# An antibody Fv against Coenzyme PQQ synthesis protein D

A tyrosine on one of the target's strands was the only aromatic residue in this binding site, which otherwise consisted largely of helices bearing aliphatic side chains, glutamates and glutamines. The target was an archaeal Coenzyme PQQ synthesis protein D, and the binder an antibody Fv.

Target sequence: MGEEKRLSKRGWVTQSPEGDLLLVNDKGTAYKVSESVVAVWNIFEDKTVEEVVNEIASQVDVDINELREVVKQLTSQLQEAELLA

Starting design: VH: EVQLVQSGAEVKKPGASVKVSCKASGYTFTNDLAHWVRQAPGQGLEWIGGINVDSGSTKYRQKFQGRVTMTADTSTSTVYMELSSLRSEDTAVYYCARESENLLQLVNEEPEVVWGQGTLVTVSS VL: DVQVTQSPSSLSASVGDRVTITCRSSQSVDLRNLFADLSWYLHKPGKAPQLLIYEASKRASGVPDRFSGSGSGTDFTLTISSLQPEDFATYYCMQEQLYRGTFGQGTKVEIK

Predicted structure:
């Protein structure tokens, strides 16, 4: 069993003039995101992926294994975009 | 321009299997998600399942669990749906639809779902 | 599986009429239900489905202003403000969550 990395959100949220939600990393690169992505990103405050999955699963009625798959995928993309570290 | 081209029509007997292909041309999907949807005569659209092309992870509607298998060949940008133990009620037009599930997009992009032309599968004795 | 119910199953209308179609999902499609989406499709025989509305209320590229979507939670509405000859088709709502999809049973809009 390996240790799970603890991750925290980086950057900030804003809106485009057209009303799109944006996450902006510290380098100023902006990504158009859904409200769901912002909601998950906000949960990452010194958290492991499993802790985030469990927090979401406590609020919604979904299959936890399917949720975990999607959260892992989102985490990877947020890390690549320098929005999570 | 992105196109999805599906394999040709099939005629099958009850109890047989059918394998339908769906090939993307004109672009490379990142985090590619493919869906299969069918429409039986006189019926509405019915989602069968989907596959994440990069991971191979599949999700199937419960009524098809155990009879459907979805696979992908990333080297040819082709996805497949195989439906076994065919019954007459499986007669339908089968559609693939593919999209990139980039949860983060650079600005000025819209969601896009590209559909194949459909494949008629007829199951008759 | 999520269940999605449309109403009505069919309707007859004339060019210029205002048409309203409703969709109810057995599971809430609010944004705290992560990776959920409610979309509307138009489908004509012999053609692939066409996306009209995504994220409950956003028009897809090229979709005329007469199409609008509204709603939240479990209850959603597609409105066609002034029906045109090309709008006679079958309309579907689709709920997606965690990459699983569910179509409503469809609403056939026929010329009166």
């Amino acid at each position: 069993m390996g240790e799970e990395k603890r991750l925290s959100k980086r950057g900030w949220v804003t809106q485009s003039p057209e009303g799109d939600l944006l996450l902006v990393n510290d380098k100023g690169t902006a990504y158009k995101v859904s409200e769901s992505v912002v909601a998950v990103w906000n949960i990452f405050e010194d958290k492991t992926v499993e802790e985030v999955v469990n927090e979401i699963a406590s609020q919604v009625d979904v299959d936890i294994n399917e949720l975990r798959e999607v959260v892992k995928q989102l985490t990877s993309q947020l890390q690549e975009a320098e929005l999570l570290a | 321009e992105v196109q999805l081209v599906q394999s040709g029509a099939e005629v099958k007997k009850p109890g047989a299997s059918v394998k339908v292909s769906c090939k993307a041309s004109g672009y490379t999907f990142t985090n590619d998600l493919a869906h299969w949807v069918r429409q039986a005569p006189g019926q509405g659209l019915e989602w069968i399942g989907g596959i994440n092309v990069d991971s191979g992870s599949t999700k199937y509607r419960q009524k098809f669990q155990g009879r459907v298998t979805m696979t992908a060949d990333t080297s040819t940008s082709t996805v497949y749906m195989e439906l076994s133990s065919l019954r007459s009620e499986d007669t339908a037009v089968y559609y693939c639809a593919r999209e990139s599930e980039n949860l983060l997009q650079l600005v000025n992009e819209e969601p896009e779902v590209v559909w194949g032309q459909g494949t008629l599968v007829t199951v008759s004795s | 599986d999520v269940q999605v119910t449309q109403s009505p199953s069919s309707l007859s209308a004339s060019v210029g009429d205002r048409v309203t179609i409703t969709c109810r999902s057995s599971q809430s499609v609010d944004l705290r239900n992560l990776f959920a989406d409610l979309s509307w499709y138009l489908h004509k025989p012999g053609k692939a489905p066409q996306l009209l509305i995504y994220e409950a209320s956003k028009r897809a590229s090229g979709v005329p202003d007469r199409f609008s979507g509204s709603g939240s939670g479990t209850d959603f509405t597609l409105t066609i403000s002034s029906l045109q000859p090309e709008d006679f088709a079958t309309y579907y709502c689709m709920q997606e969550q965690l990459y699983r999809g569910t179509f409503g049973q469809g609403t056939k809009v026929e010329i009166k």

Every structure and binding outcome described here was computed, and none was measured. Binder residues are marked HC (heavy chain) or LC (light chain) and numbered sequentially along each chain, without an antibody numbering scheme.

In the starting model, CDR-H3 lay against target Tyr31 and Lys32 and reached across to Leu74, Gln77 and Leu78. CDR-L1 and CDR-L3 covered a hydrophobic patch around target Val70, while HC Lys59 and LC Arg100 formed salt bridges with target Glu69 and Glu66, respectively.

## Step 1: LC p.Gln27Phe

The swap LC p.Gln27Phe was predicted to be neutral and was not kept. Glutamine and phenylalanine alike only grazed target Asp61 from this CDR-L1 position, so the ring probably found little surface to bury.

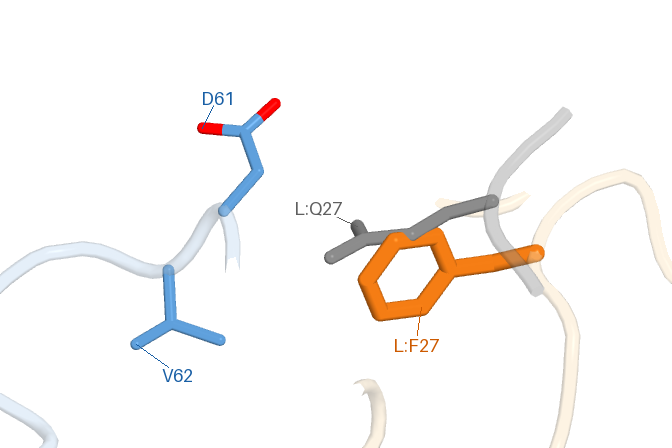
LC p.Gln27Phe near target Asp61 and Val62, with the old side chain gray, the new one orange and target residues blue. Throughout, dashed lines are the polar contacts of just the one model drawn; some don't hold up in repeat predictions, and the text doesn't count them.

## Step 2: HC p.Leu106Ile/p.Val107Leu

In CDR-H3, HC p.Leu106Ile/p.Val107Leu was predicted to be tolerated without gain, so the starting design stood. HC Ile106 rested on target Tyr31 as leucine had, and HC Leu107 firmed up a glancing contact with target Leu22. However, HC Glu109 lost its backbone hydrogen bond to target Lys32, perhaps cancelling any benefit.

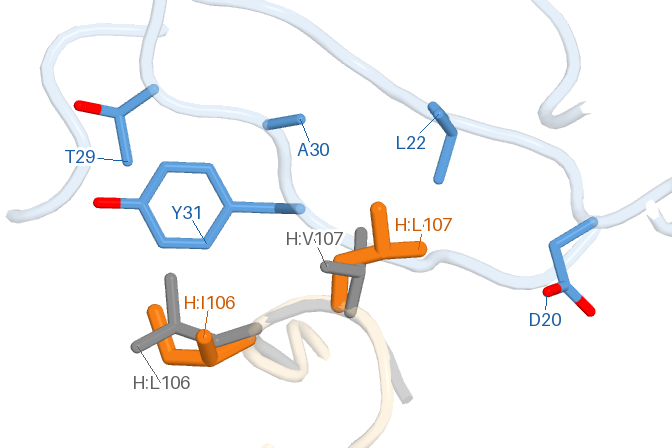
HC p.Leu106Ile/p.Val107Leu with target Leu22, Ala30 and Tyr31.

## Step 3: HC p.Lys59His/LC p.Leu34Ile

HC p.Lys59His/LC p.Leu34Ile was computed to be favorable and became the best design so far. In CDR-H2, histidine stayed against target Glu66 but gave up the salt bridge to Glu69. In CDR-L1, isoleucine retained target Ser36, Val40 and Ile56 and added Val60, although LC Phe35 came away from target Leu74. The branched side chain may have fitted this patch better, but neither swap was tested alone.

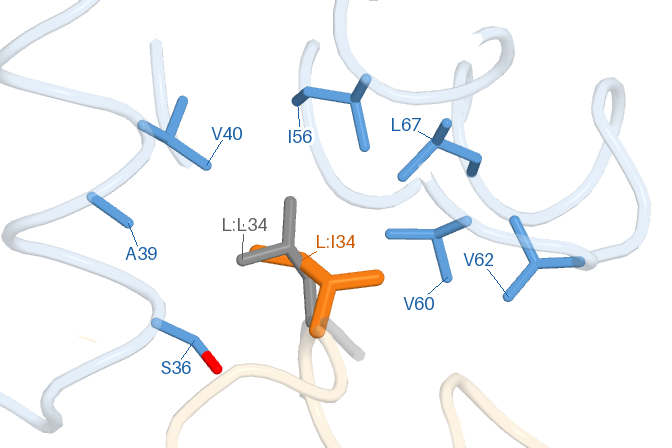
LC p.Leu34Ile among target Ser36, Val40, Ile56 and Val60.

## Step 4: HC p.Ser55Thr

HC p.Ser55Thr was predicted to be advantageous and was carried forward. Serine had brushed target Glu69, and threonine did no more than brush Glu69 and Gln73. The gains lay elsewhere: HC His59 hydrogen-bonded to target Glu69, and HC Leu103 settled against target Gln73 and Gln77. The added methyl group may have acted indirectly by steadying CDR-H2.

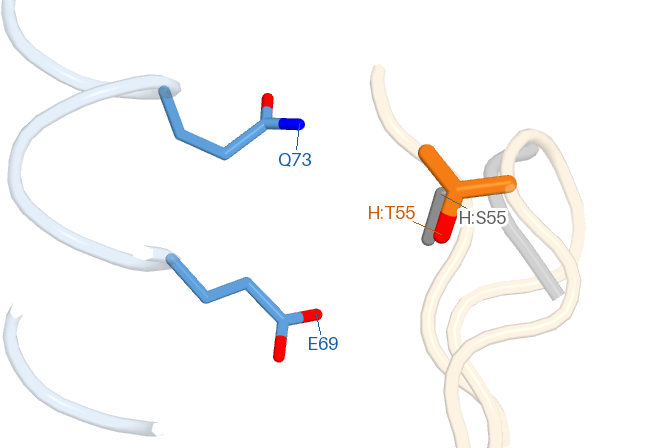
HC p.Ser55Thr beside target Glu69 and Gln73.

## Step 5: HC p.Leu104Gly/LC p.Leu98His

The pair HC p.Leu104Gly/LC p.Leu98His was predicted to be severely damaging and was discarded. HC Leu104 had nestled against target Tyr31, Gln77 and Leu78, whereas glycine kept only the backbone hydrogen bond to Gln77. In CDR-L3, LC Leu98 had covered target Val62, Glu66, Leu67 and Val70, and histidine found no stable partner. The binder shifted, and CDR-H2 lost its hydrogen bonds to target Glu69. Lost hydrophobic burial was the likely cause, though its division between the swaps was unknown.

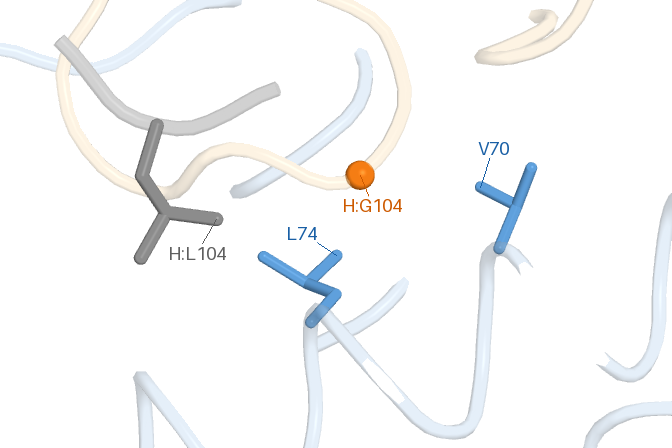
HC p.Leu104Gly with target Val70 and Leu74, the old binder superposed on the new pose.

## Step 6: HC p.Glu101Leu/p.Asn102His

HC p.Glu101Leu/p.Asn102His was computed to be unfavorable and was dropped. Local contacts did not explain this: HC residue 101 still lay against target Gln73 with a backbone hydrogen bond to Gln77, which HC residue 102 still only skimmed. A subtle CDR-H3 rearrangement was possible, since HC Leu103 left target Gln73 and HC His59 lost its bond to target Glu69.

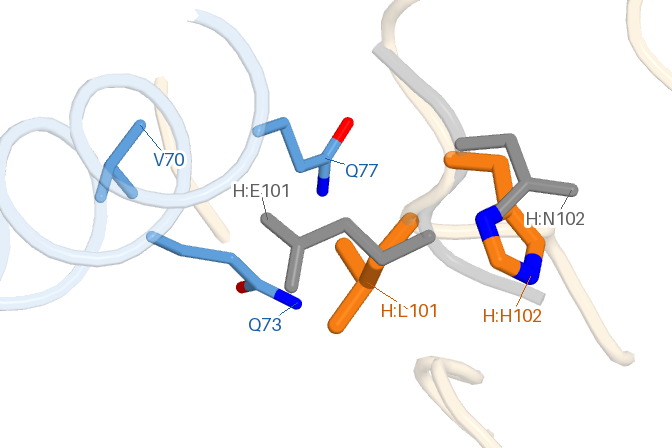
HC p.Glu101Leu/p.Asn102His with target Val70, Gln73 and Gln77.

## Step 7: LC p.Ile34Leu/p.Phe35His

In CDR-L1, LC p.Ile34Leu/p.Phe35His was computed to be strongly unfavorable and was not kept. LC Phe35 had contacted target Ser36, Val40 and Val70, with a backbone hydrogen bond to Ser36. Histidine held only Val70, while LC Leu34 moved from isoleucine's place at target Ile56 onto much of the vacated surface. Because the starting design had accommodated that leucine, the smaller, more polar ring was the likelier culprit.

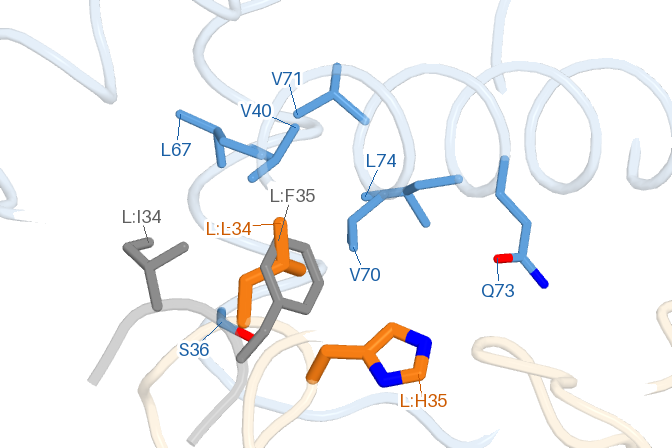
LC p.Ile34Leu/p.Phe35His among target Ser36, Val40, Val70 and Leu74.

## Step 8: LC p.Asn33Ser/p.Tyr99Glu

LC p.Asn33Ser/p.Tyr99Glu was predicted to be damaging, leaving the best design so far unchanged. LC Tyr99 had lain across target Glu69 and Val70. Glutamate gained a hydrogen bond to target Gln73, but surrendered that packing and brought a probably repulsive negative charge near Glu69. LC Ser33 merely grazed target Val60, where asparagine had made no lasting contact.

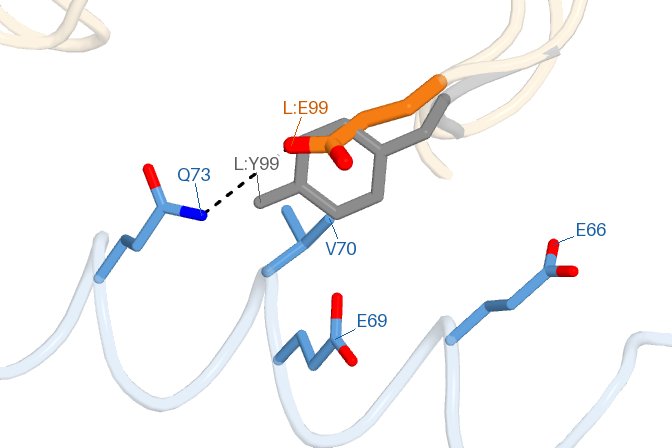
LC p.Tyr99Glu with target Glu66, Glu69, Val70 and Gln73.

## Step 9: LC p.Tyr99Met

The single swap LC p.Tyr99Met was computed to be unfavorable and was set aside. Methionine reached target Glu69 but not Val70, and HC Leu103 lost its packing against target Gln73 and Gln77. Since an uncharged replacement also fell short, the broad aromatic ring itself appeared to matter.

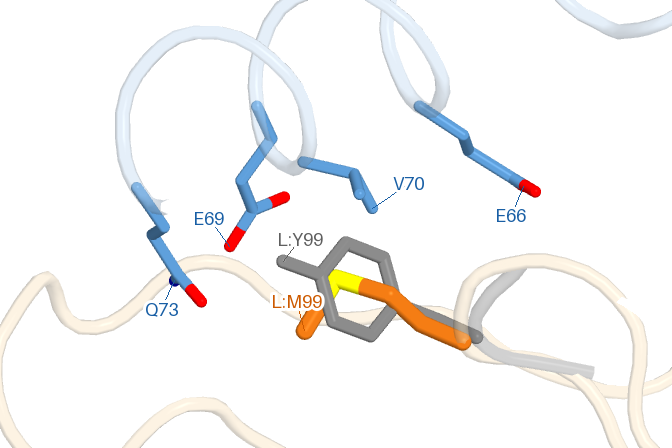
LC p.Tyr99Met beside target Glu69 and Val70.

## Step 10: LC p.Asp30Ser/p.Arg32Lys

LC p.Asp30Ser/p.Arg32Lys was computed to be neutral and was not adopted. Neither residue at LC position 30 engaged the target steadily, and lysine, like arginine, only skimmed target Val60. These CDR-L1 side chains seemed peripheral.

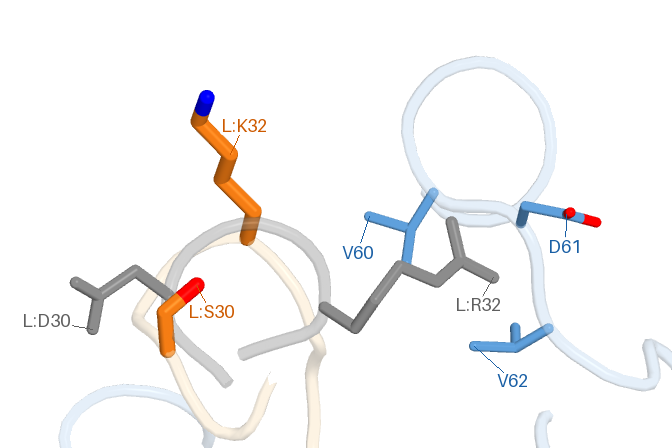
LC p.Asp30Ser/p.Arg32Lys near target Val60, Asp61 and Val62.

## Step 11: LC p.Leu98Arg/p.Tyr99Val

LC p.Leu98Arg/p.Tyr99Val was predicted to be severely damaging and was rejected. The variant could not be placed reliably on the target, so its contacts could not be read. Both original residues had covered target Val70, and introducing a charge there while removing the ring plausibly undermined the hold of CDR-L3.

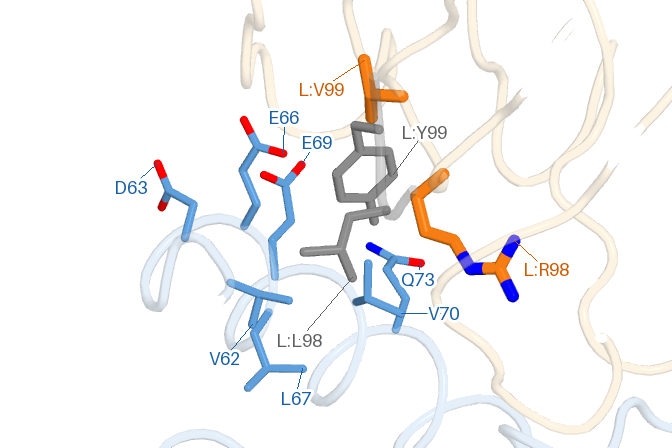
LC p.Leu98Arg/p.Tyr99Val superposed on the earlier design's pose, with target Val62, Glu66, Leu67 and Val70.

## Step 12: LC p.Leu98Thr

On its own, LC p.Leu98Thr was computed to be unfavorable, so leucine stayed. Threonine hydrogen-bonded to target Glu66 but abandoned the packing against Val62, Glu66, Leu67 and Val70. A polar contact apparently could not repay the lost burial, in keeping with the histidine and arginine variants here.

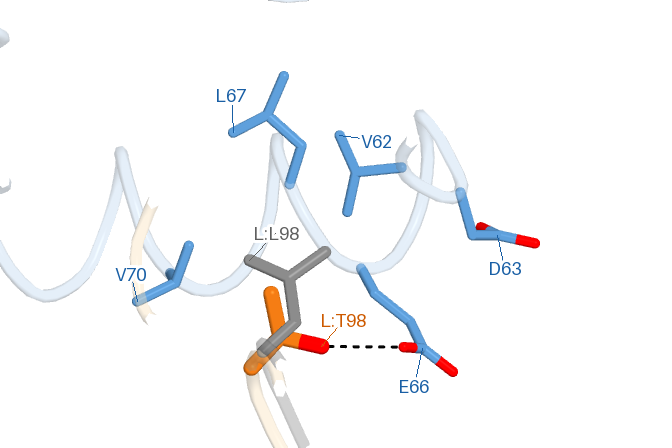
LC p.Leu98Thr with target Val62, Glu66, Leu67 and Val70.

## Step 13: HC p.Asn31Leu/p.Leu103His

HC p.Asn31Leu/p.Leu103His was predicted to be tolerated, but brought no gain and was not kept. In CDR-H1, leucine remained as marginal to target Gln73 and Gln77 as asparagine had been. HC His103 preserved contact with target Leu74 and Gln77, including the backbone hydrogen bond, and traded Gln73 for Val37. This partly polar setting seemed to suit either side chain.

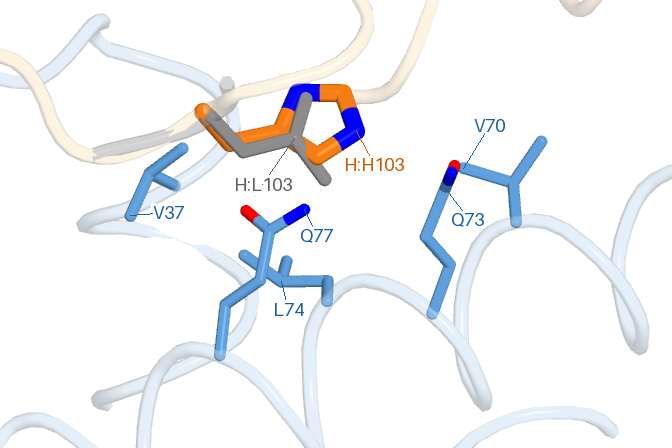
HC p.Leu103His among target Val37, Gln73, Leu74 and Gln77.

## Step 14: HC p.Leu33Tyr/p.Gln105Tyr

HC p.Leu33Tyr/p.Gln105Tyr was computed to be strongly favorable and became the best design so far. HC Tyr105 kept glutamine's backbone-to-backbone hydrogen bond with target Lys32 and also lay against that residue, a natural pairing for a ring and a long cationic side chain. HC Val107 and Glu109 gained backbone hydrogen bonds to the same lysine, suggesting a better seated CDR-H3. HC position 33 made no persistent target contact before or after, but an indirect contribution from CDR-H1 could not be excluded.

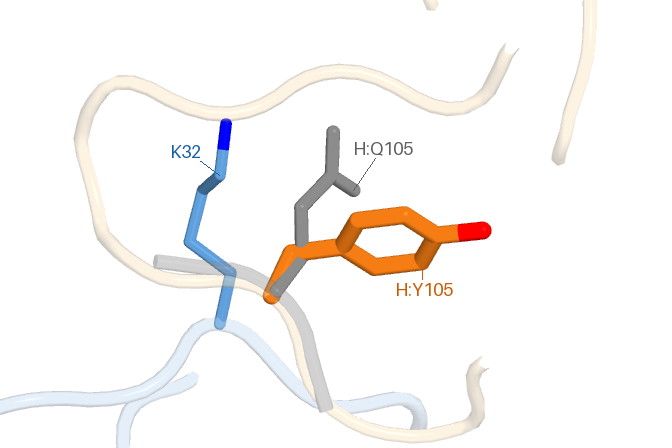
HC p.Gln105Tyr beside target Lys32.

## Step 15: HC p.Glu101Gly/p.Val107Glu

Within CDR-H3, HC p.Glu101Gly/p.Val107Glu was predicted to be advantageous, and both swaps were carried forward. Their backbone hydrogen bonds, to target Gln77 and Lys32 respectively, persisted. HC Glu107 gave up valine's contact with target Ala30, while LC Tyr99 gained a hydrogen bond to target Gln73. Glycine may have relaxed the loop, or glutamate complemented the nearby lysine, but the contacts established neither explanation.

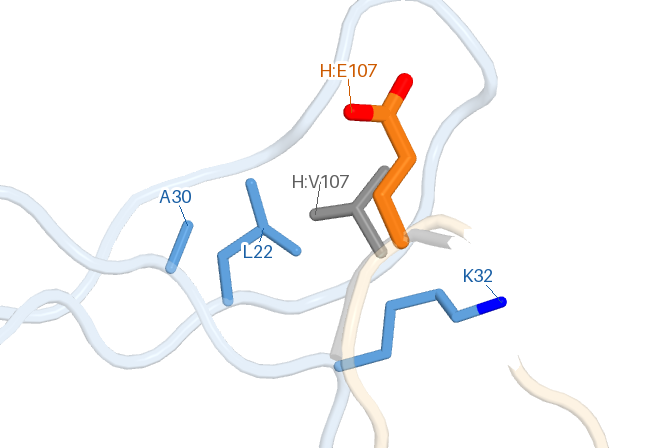
HC p.Val107Glu with target Leu22, Ala30 and Lys32.

## Step 16: HC p.Asn52Gln/p.Gly101Ser

HC p.Asn52Gln/p.Gly101Ser was computed to be neutral and was not retained. In CDR-H2, the longer glutamine turned a faint contact with target Gln73 into a hydrogen bond, and HC Ser101 kept the backbone bond to target Gln77. The new bond may simply have replaced one with water.

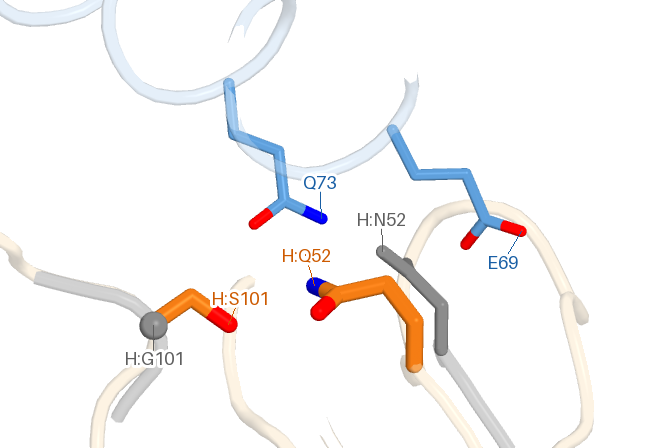
HC p.Asn52Gln/p.Gly101Ser near target Glu69 and Gln73.

## The best design and what this target wants

The overall best came from step 15 and was predicted to be far more favorable than the start. It carried HC p.Leu33Tyr/p.Ser55Thr/p.Lys59His/p.Glu101Gly/p.Gln105Tyr/p.Val107Glu and LC p.Leu34Ile.

Final design: VH: EVQLVQSGAEVKKPGASVKVSCKASGYTFTNDYAHWVRQAPGQGLEWIGGINVDTGSTHYRQKFQGRVTMTADTSTSTVYMELSSLRSEDTAVYYCARESGNLLYLENEEPEVVWGQGTLVTVSS VL: DVQVTQSPSSLSASVGDRVTITCRSSQSVDLRNIFADLSWYLHKPGKAPQLLIYEASKRASGVPDRFSGSGSGTDFTLTISSLQPEDFATYYCMQEQLYRGTFGQGTKVEIK

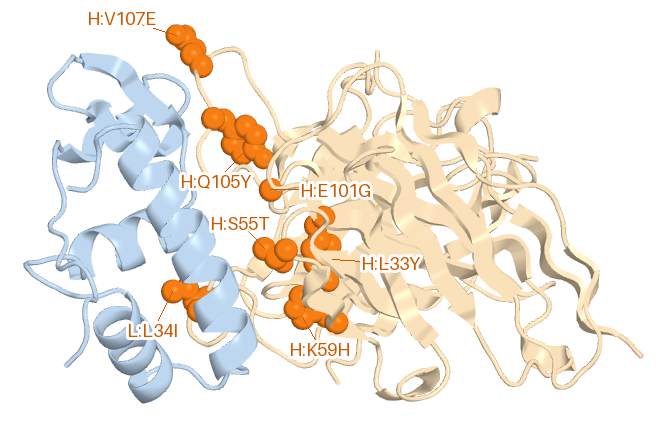
The final complex, with the target pale blue, the binder pale orange and side chains that differ from the start as orange spheres.

In this confidently modelled interface, the predictions favored hydrophobic cover around target Val70: leucine at LC 98, tyrosine at LC 99 and, on evidence from a paired swap, phenylalanine at LC 35. Target Tyr31 was met by aliphatic side chains at HC 104 and 106. CDR-H3 also made backbone hydrogen bonds to target Gln77 and Lys32, and tyrosine at HC 105 was favored against that lysine, at least alongside HC Tyr33. The target's Glu66 and Glu69 were matched by LC Arg100 and by HC Ser57 and His59.

The predictions argued against smaller or more polar replacements at LC 35 and 98, against removing the HC 104 side chain, and against losing the ring at LC 99, whether to an acid or to a neutral residue. They favored keeping this nonpolar packing intact, even where a swap offered a new hydrogen bond in exchange.